# Shaping a nanobody against bovine Ly6G6c

The starting design is a nanobody modelled with its CDR loops and part of its framework against bovine lymphocyte antigen 6 complex locus protein G6c.

Target sequence: DIRCHSCYKLPVLGCVDRKSCRLEPGQQCLTTHAYIGKMWVFSRLDCGTPGEPCKPAVNQTNQKGGLTYNTTCCSQDNCNS

Starting nanobody: QWQLVESGGGLVQAGGSLRLSCTASGFTVSRYIMGWYRQTAGNEREWVAFITRDGRTGYADSVKGRFTISRDNAKNTVYLQMNSLKPEDTAVYYCAALNAEKFDFSWGQGTPVTVSS

Computed backbone of the complex, before any changes:
Amino acid sequence: DIRCHSCYKLPVLGCVDRKSCRLEPGQQCLTTHAYIGKMWVFSRLDCGTPGEPCKPAVNQTNQKGGLTYNTTCCSQDNCNS
Amino acid sequence: QWQLVESGGGLVQAGGSLRLSCTASGFTVSRYIMGWYRQTAGNEREWVAFITRDGRTGYADSVKGRFTISRDNAKNTVYLQMNSLKPEDTAVYYCAALNAEKFDFSWGQGTPVTVSS
């Protein structure tokens, strides 16, 4: 089965709270990069939400904190690194 | 609602020290990744330091060895001890909290630090 990395990447520290998760059918591995302006703040690596297809996104915003997100999806073993 | 209040900034001569404090309300600092950023006029904010939930710390190269991030869970407060200050450390310093579960990143209003030569 396909597994994804699950963690939060931070500057210098790299991947923290590292785990591995197994993809359910119909899921993809996720990578979401979060920015304030041009400044990278953190990344989230995870498996997708059960029952929901991955939705690649560019320049999504969060009302709190002023973050901009870019999300990518992949379907190969440990492809989100 | 999450709030972060920075304090401890001021004017200090080069080579001096300051300790910044960041007191949180609405959440417990030990449950989140906490950090410090700084911003000079006309530039984007830059990362300074993080402390993880399990207490690991990381620093930008420009401050490594001079700055120390810590937290006091009983006071719900995060600190930035700044030693051997240089004029290039002059900035507004912001405490930050990362709620990675909700993709939420909060920070306070900032505390200005001026390092004179």

Numbering is sequential along each chain, and residues belong to the nanobody unless marked as the target's. In CDR3, L98, A100, F103 and F105 cover largely hydrophobic target strands. I33 in CDR1, F50 in CDR2 and framework W47 meet the target loop around L10 and P11, while R53 in CDR2 pairs with target D17.

All structures and effects on binding here are computed predictions, not measurements. Each round makes replacements in the working design, the best so far.

## Round 1

Problem: D104 in CDR3 grazes target N62, K64, G65, L67 and Y69. What does D104W do?

Solution: Predicted binding is about the same. W104 rests on target Q63, but F103 loses hold of target Y69, perhaps cancelling any benefit.

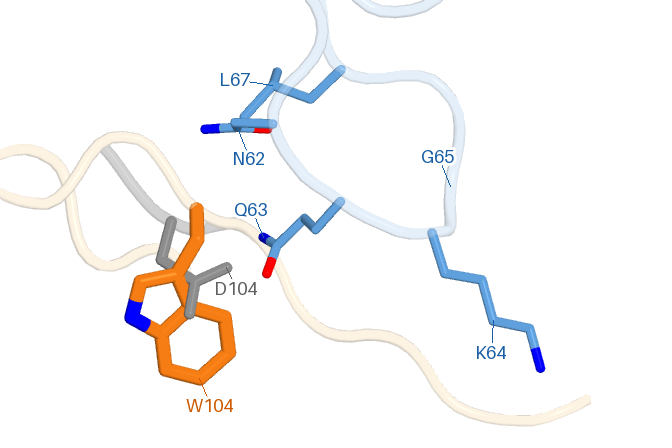
D104W is shown with the old side chain gray, the new one orange, and target N62, Q63, K64, G65 and L67 blue. Each close-up shows one of several predicted models, with close polar atoms joined by dashes; the text counts only contacts that most of the models share.

## Round 2

Problem: In CDR3, L98 contacts target F42, D104 sits loosely, and F105 covers target I36, V41 and L67. How does L98W/D104S/F105H fare?

Solution: A comparable binder is expected. W98 extends to target I36 and V41, and H105 hydrogen-bonds to the target G65 backbone. F103 leaves target Y69, so contacts seem merely traded.

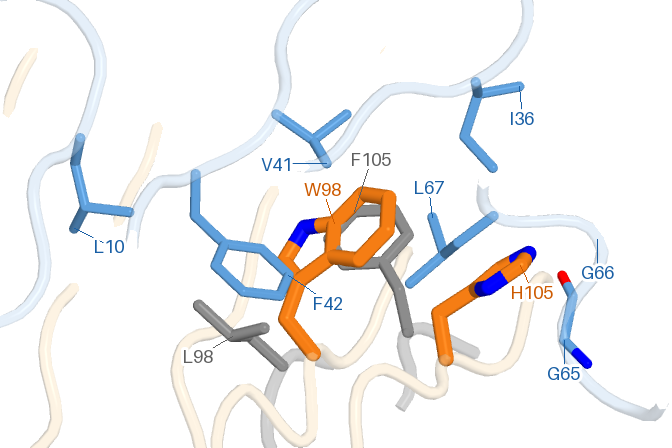
F105H and L98W appear with target I36, V41, F42 and G65.

## Round 3

Problem: R53 forms a salt bridge with target D17, A100 meets target Y8, and F103 lies against target T32, F42, R44 and Y69. What follows from R53P/A100P/F103P?

Solution: This is expected to be a weaker binder. The bridge disappears and P103 covers less surface. Proline's rigid backbone may also strain the loops, though no single replacement can be blamed.

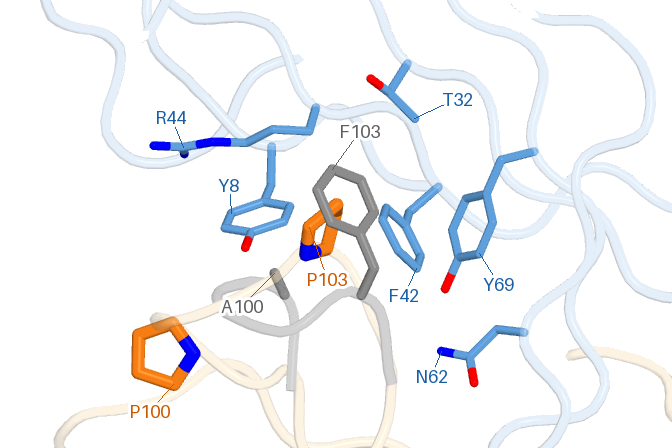
F103P and A100P appear with target Y8, F42, R44 and Y69.

## Round 4

Problem: F50 rests on target L10 and P11, Y59 in CDR2 brushes target V12, and E101 in CDR3 skims target Y8 and R44. Does F50W/Y59V/E101Y matter?

Solution: Little change is predicted. W50 keeps the same partners and the other two stay peripheral, which probably explains the tie.

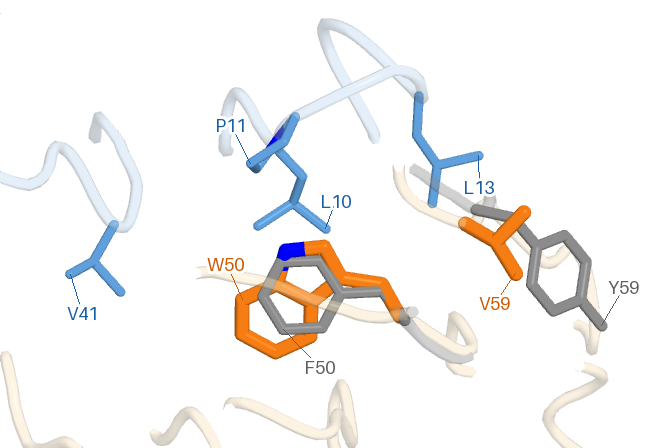
F50W and Y59V are drawn with target L10, P11 and L13.

## Round 5

Problem: T57 in CDR2 only just reaches target L13. What happens with T57Y?

Solution: Expected binding holds level. Framework E44 gains contacts around target K38, but the tyrosine hardly engages target L13, suggesting a position at the rim.

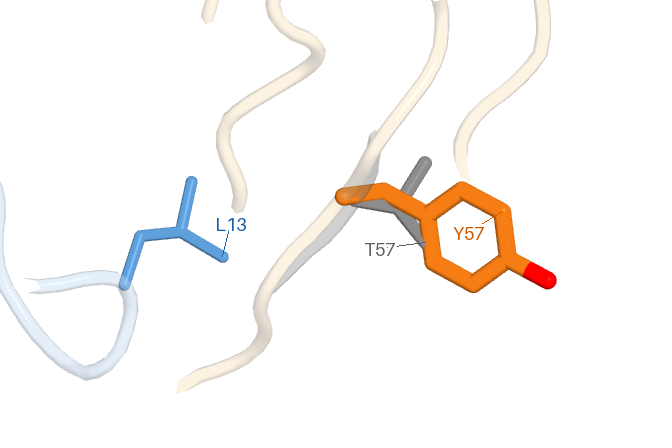
T57Y is shown with target L13.

## Round 6

Problem: E101 skims target Y8 and R44, while the F103 and F105 rings cover target strand residues including F42 and V41. What about E101R/F103G/F105I?

Solution: The variant is expected to bind similarly. I105 retains only target L67, while G103 keeps the backbone hydrogen bond to target Y69 and the A100 backbone gains one to target Y8. These bonds may offset the lost rings.

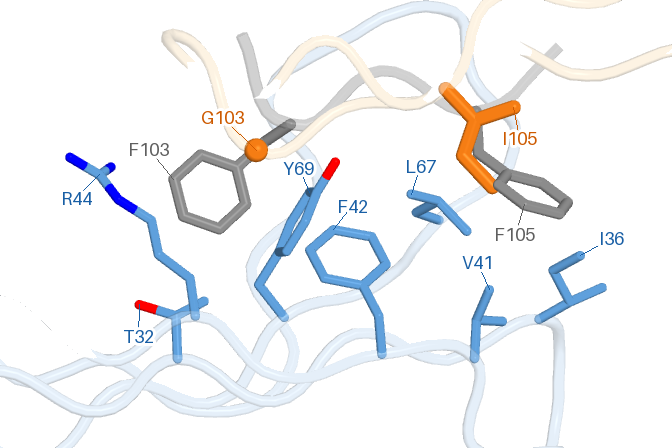
F103G and F105I appear with target V41, F42, L67 and Y69.

## Round 7

Problem: I33, R53 and A100 contact target L10, D17 and Y8, respectively. What does shrinking them with I33S/R53S/A100G do?

Solution: The prediction hardly moves. The salt bridge goes, but new hydrogen bonds may compensate, from S33 to target Y8 and from the G100 backbone to target R44.

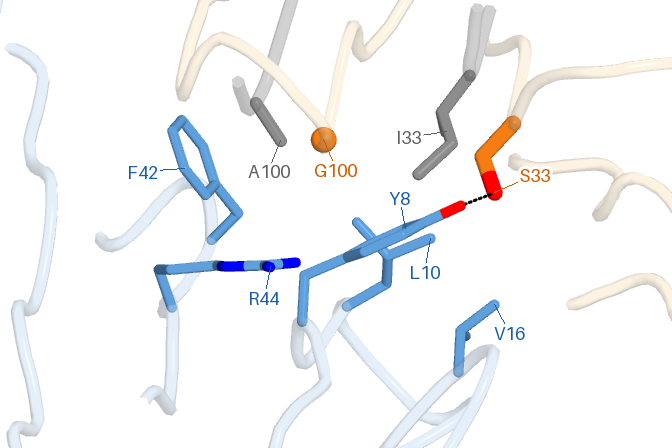
I33S and A100G are drawn with target Y8, L10 and R44.

## Round 8

Problem: F103 spans target T32, F42, R44 and Y69, between the loosely engaged E101 and D104. How does E101R/F103T/D104T compare?

Solution: It is expected to bind about equally well. T103 holds target F42 and Y69, and T104 hydrogen-bonds to target Y69 and the target K64 backbone, plausibly making up for reduced packing.

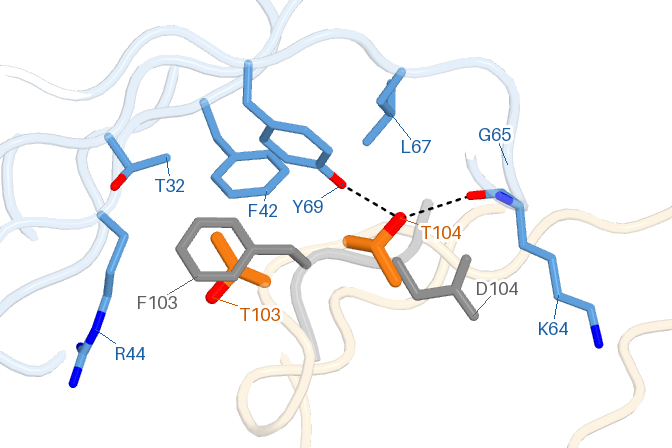
F103T and D104T appear with target F42, K64 and Y69.

## Round 9

Problem: The small A100 in CDR3 sits against target Y8. What does A100I bring?

Solution: This is expected to be a slightly stronger binder and becomes the working design. I100 also reaches target F42 and R44. In CDR2, R56 gains a salt bridge to target D17, although D54 brings a like charge close. The added contacts may help, but so small a gain does not show they are needed.

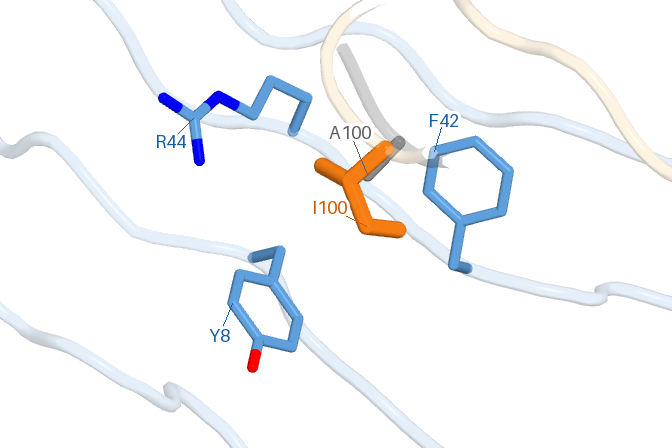
A100I is shown with target Y8, F42 and R44.

## Round 10

Problem: T57 and G58 in CDR2 graze target L13, and I100 covers target Y8, F42 and R44. What comes of T57I/G58V/I100V?

Solution: No clear difference is predicted. V58 settles on target V12 and L13, but V100 falls short of target R44 and F50 leaves target L10, apparently an even exchange.

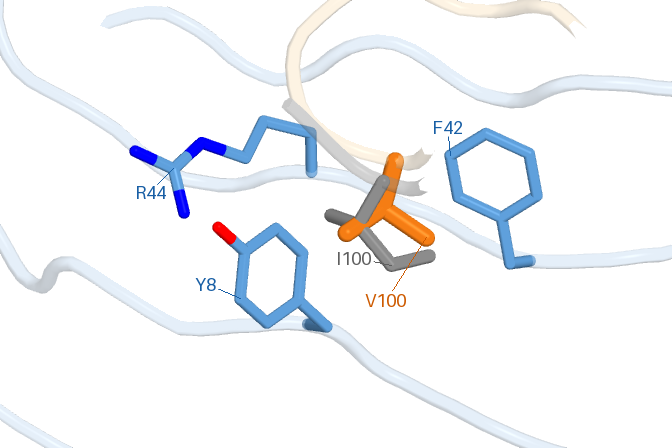
I100V is shown with target Y8, F42 and R44.

## Round 11

Problem: T52 in CDR2 skims the target loop around L13, I100 spans target Y8, F42 and R44, and F105 covers target I36, V41 and L67. How does T52V/I100L/F105W fare?

Solution: A weaker binder is expected. V52 engages target L13, but L100 keeps only target Y8, and W105 trades target I36 and L67 for F42. Tryptophan may be too large here, though its effect is not isolated.

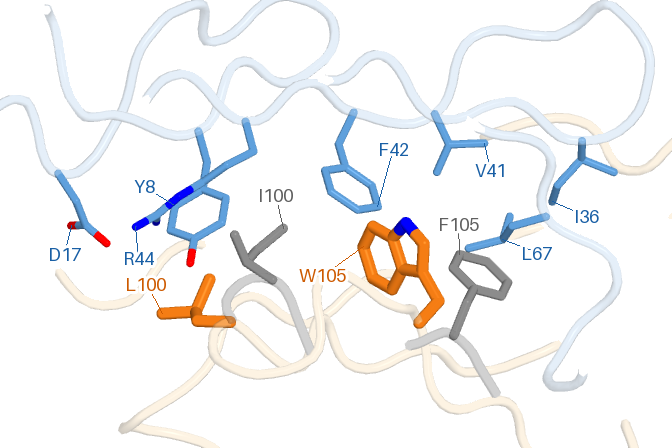
F105W and I100L appear with target Y8, I36, V41, F42 and L67.

## Round 12

Problem: I100 presents a hydrocarbon surface to target Y8, F42 and R44. What does the charged I100R do?

Solution: Predicted binding stays level. R100 retains only target Y8, while L98 gains that ring too and framework Y37 reaches target V41. Isoleucine's wider packing therefore seems replaceable.

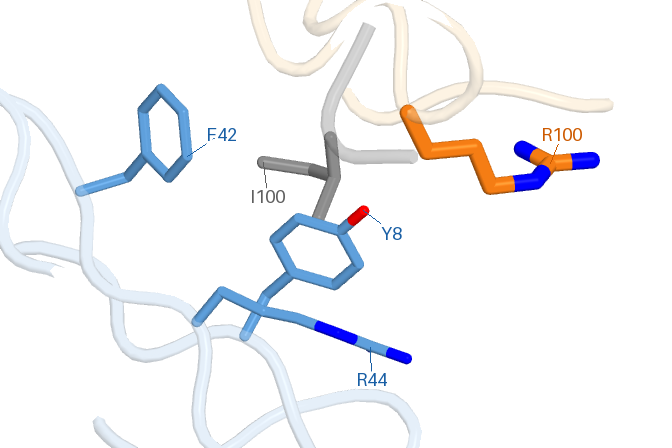
I100R is drawn with target Y8, F42 and R44.

## Round 13

Problem: I33 in CDR1 now lies against target Y8 and L10. What is the effect of I33F?

Solution: The result is expected to be a weaker binder. F33 touches target L10 and V16 but leaves target Y8, and R56 loses its salt bridge. The rigid ring probably fits this space less well.

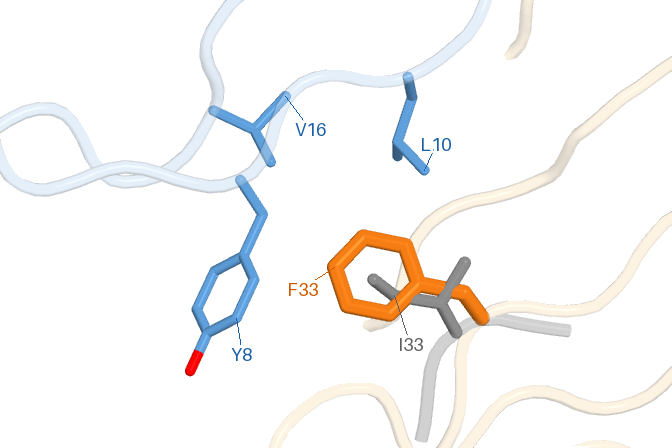
I33F is shown with target Y8, L10 and V16.

## Round 14

Problem: R53 pairs with target D17, I100 covers target Y8, F42 and R44, and D104 brushes target L67. What about R53S/I100K/D104T?

Solution: Similar binding is expected. The bridges to target D17 vanish and K100 keeps only target Y8. T104 may compensate by meeting target Q63 and hydrogen-bonding to the target K64 backbone.

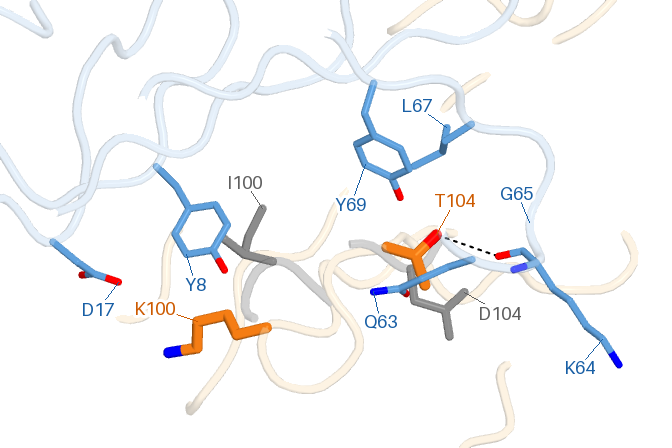
D104T and I100K appear with target Y8, Q63 and K64.

## Round 15

Problem: R53 offers a positive charge to target D17. What happens with the uncharged R53M?

Solution: Expected strength is essentially unchanged. M53 leans on target Y8, and D104 pairs with target K64. The salt bridge at position 53 appears dispensable.

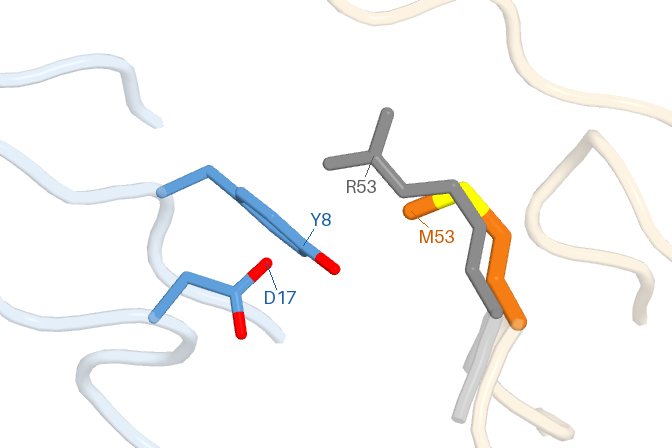
R53M is drawn with target Y8 and D17.

## Round 16

Problem: R53 bridges to target D17, T57 grazes target L13, and I100 contacts target Y8, F42 and R44. How does R53K/T57Y/I100F compare?

Solution: It is expected to be a weaker binder. K53 preserves its bridge, while F100 packs only against target Y8, with a backbone hydrogen bond to target R44. Since T57Y alone is neutral in round 5, the stiff F100 ring is a plausible but unproven cause.

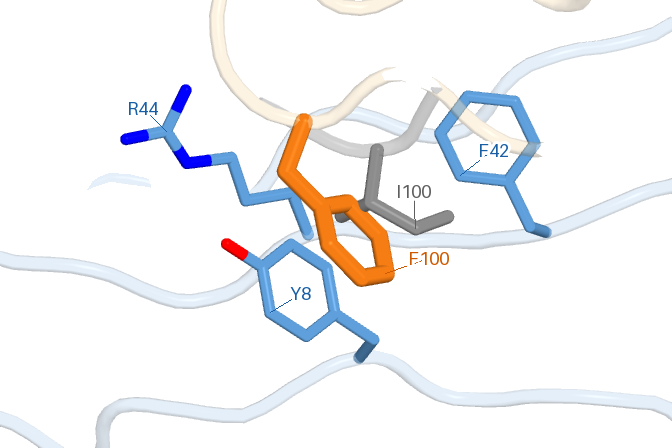
I100F is shown with target Y8, F42 and R44.

## Round 17

Problem: T52 skims target Y8, L10, L13 and V16, while I100 and F103 share target F42 and R44. What follows from T52V/I100K/F103T?

Solution: A stronger binder is expected, and all three replacements enter the working design. V52 stays peripheral, K100 lies on target Y8 and adds a backbone hydrogen bond to it, and T103 hydrogen-bonds to target R44 while still touching target F42. Polar groups may suit this partly polar patch. Each replacement has appeared before without a gain, so the combination seems to matter.

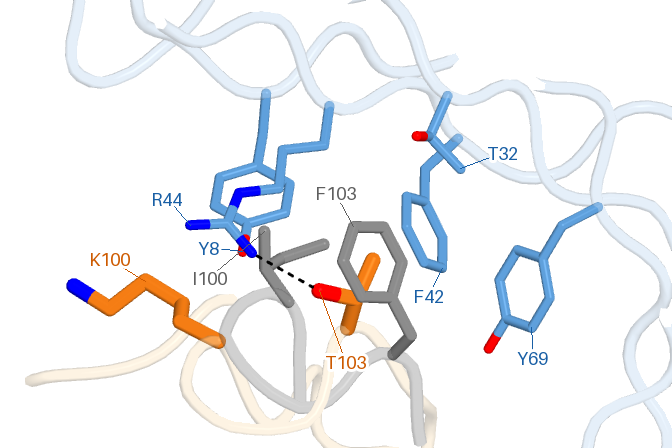
F103T and I100K appear with target Y8, F42, R44 and Y69.

## Round 18

Problem: D104 now hydrogen-bonds to target N62 and the target G65 backbone. What does D104T do alone?

Solution: The two designs are predicted to bind alike. T104 keeps the bond to target N62, while those to target G65 and from T103 to target R44 lapse. A small polar residue seems sufficient.

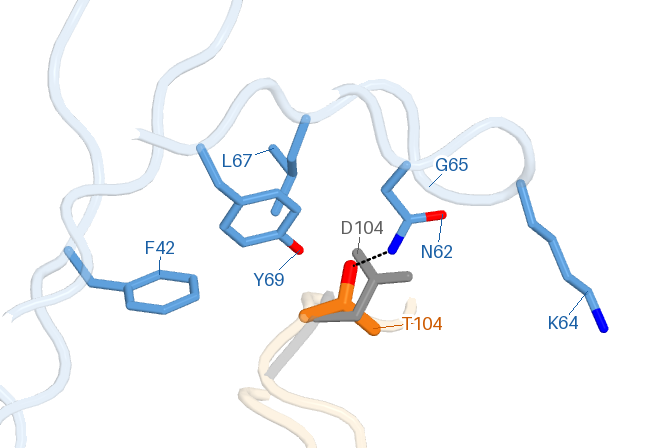
D104T is drawn with target N62, G65 and Y69.

## Round 19

Problem: G58 brushes target V12 and L13, T103 engages target F42, R44 and Y69, and D104 bonds to target N62 and G65. What comes of G58A/T103N/D104T?

Solution: This is expected to be a stronger binder, and all three are kept. The A58 methyl nestles against target V12 and L13, N103 adds a hydrogen bond to target Y8, and T104 bonds to target Y69. D104T alone is neutral, so the gain probably involves the other replacements, separately or in combination.

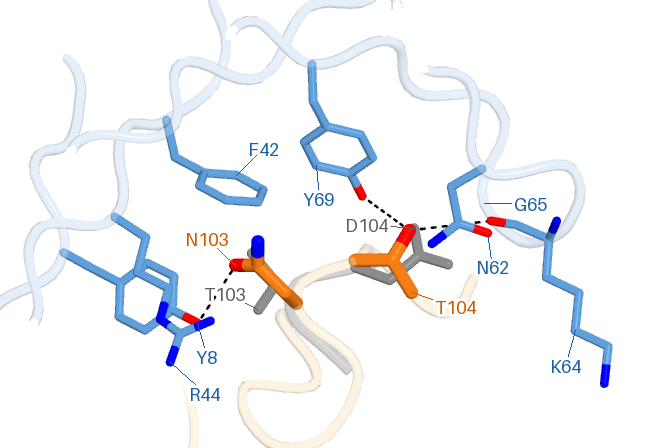
T103N and D104T appear with target Y8, F42, R44 and Y69.

## The final design

The best design comes from round 19 and carries T52V/G58A/A100K/F103N/D104T relative to the start. It is expected to be a far stronger binder than the starting design, with moderate confidence in its modelled interface.

Final nanobody: QWQLVESGGGLVQAGGSLRLSCTASGFTVSRYIMGWYRQTAGNEREWVAFIVRDGRTAYADSVKGRFTISRDNAKNTVYLQMNSLKPEDTAVYYCAALNKEKNTFSWGQGTPVTVSS

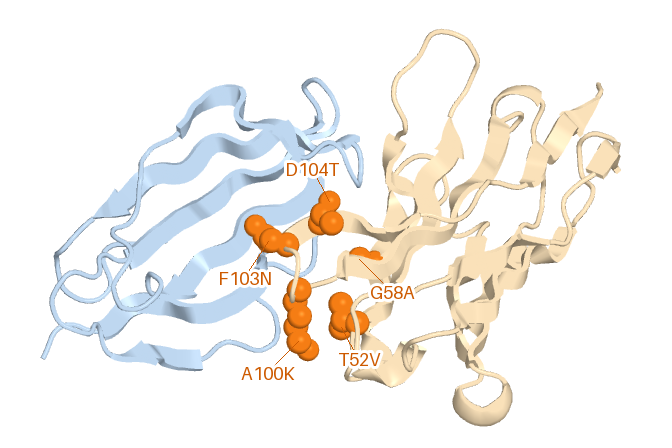
The final complex shows the target in pale blue, the nanobody in pale orange and the changed side chains as orange spheres.

## What this target wants

The predictions favor hydrophobic cover in two areas. I33, W47, F50, V52 and a small nonpolar A58 meet the target loop from L10 to V16. Y37, L98, F105 and W107 cover the target strands around I36, V41, F42 and L67.

Around target Y8, R44 and Y69, they favor packing mixed with hydrogen bonds: a flexible lysine at 100 and compact polar residues at 103 and 104. The backbone bond from position 103 to target Y69 appears with every side chain tried there. R53 can pair with target D17, but its charge looks optional.

The predictions disfavor phenylalanine at 33. Prolines in the contact loops, phenylalanine or leucine at 100 and tryptophan at 105 also merit caution, although they occur only alongside other replacements. Large aromatics at the lightly engaged positions 57, 101 and 104 bring no predicted benefit.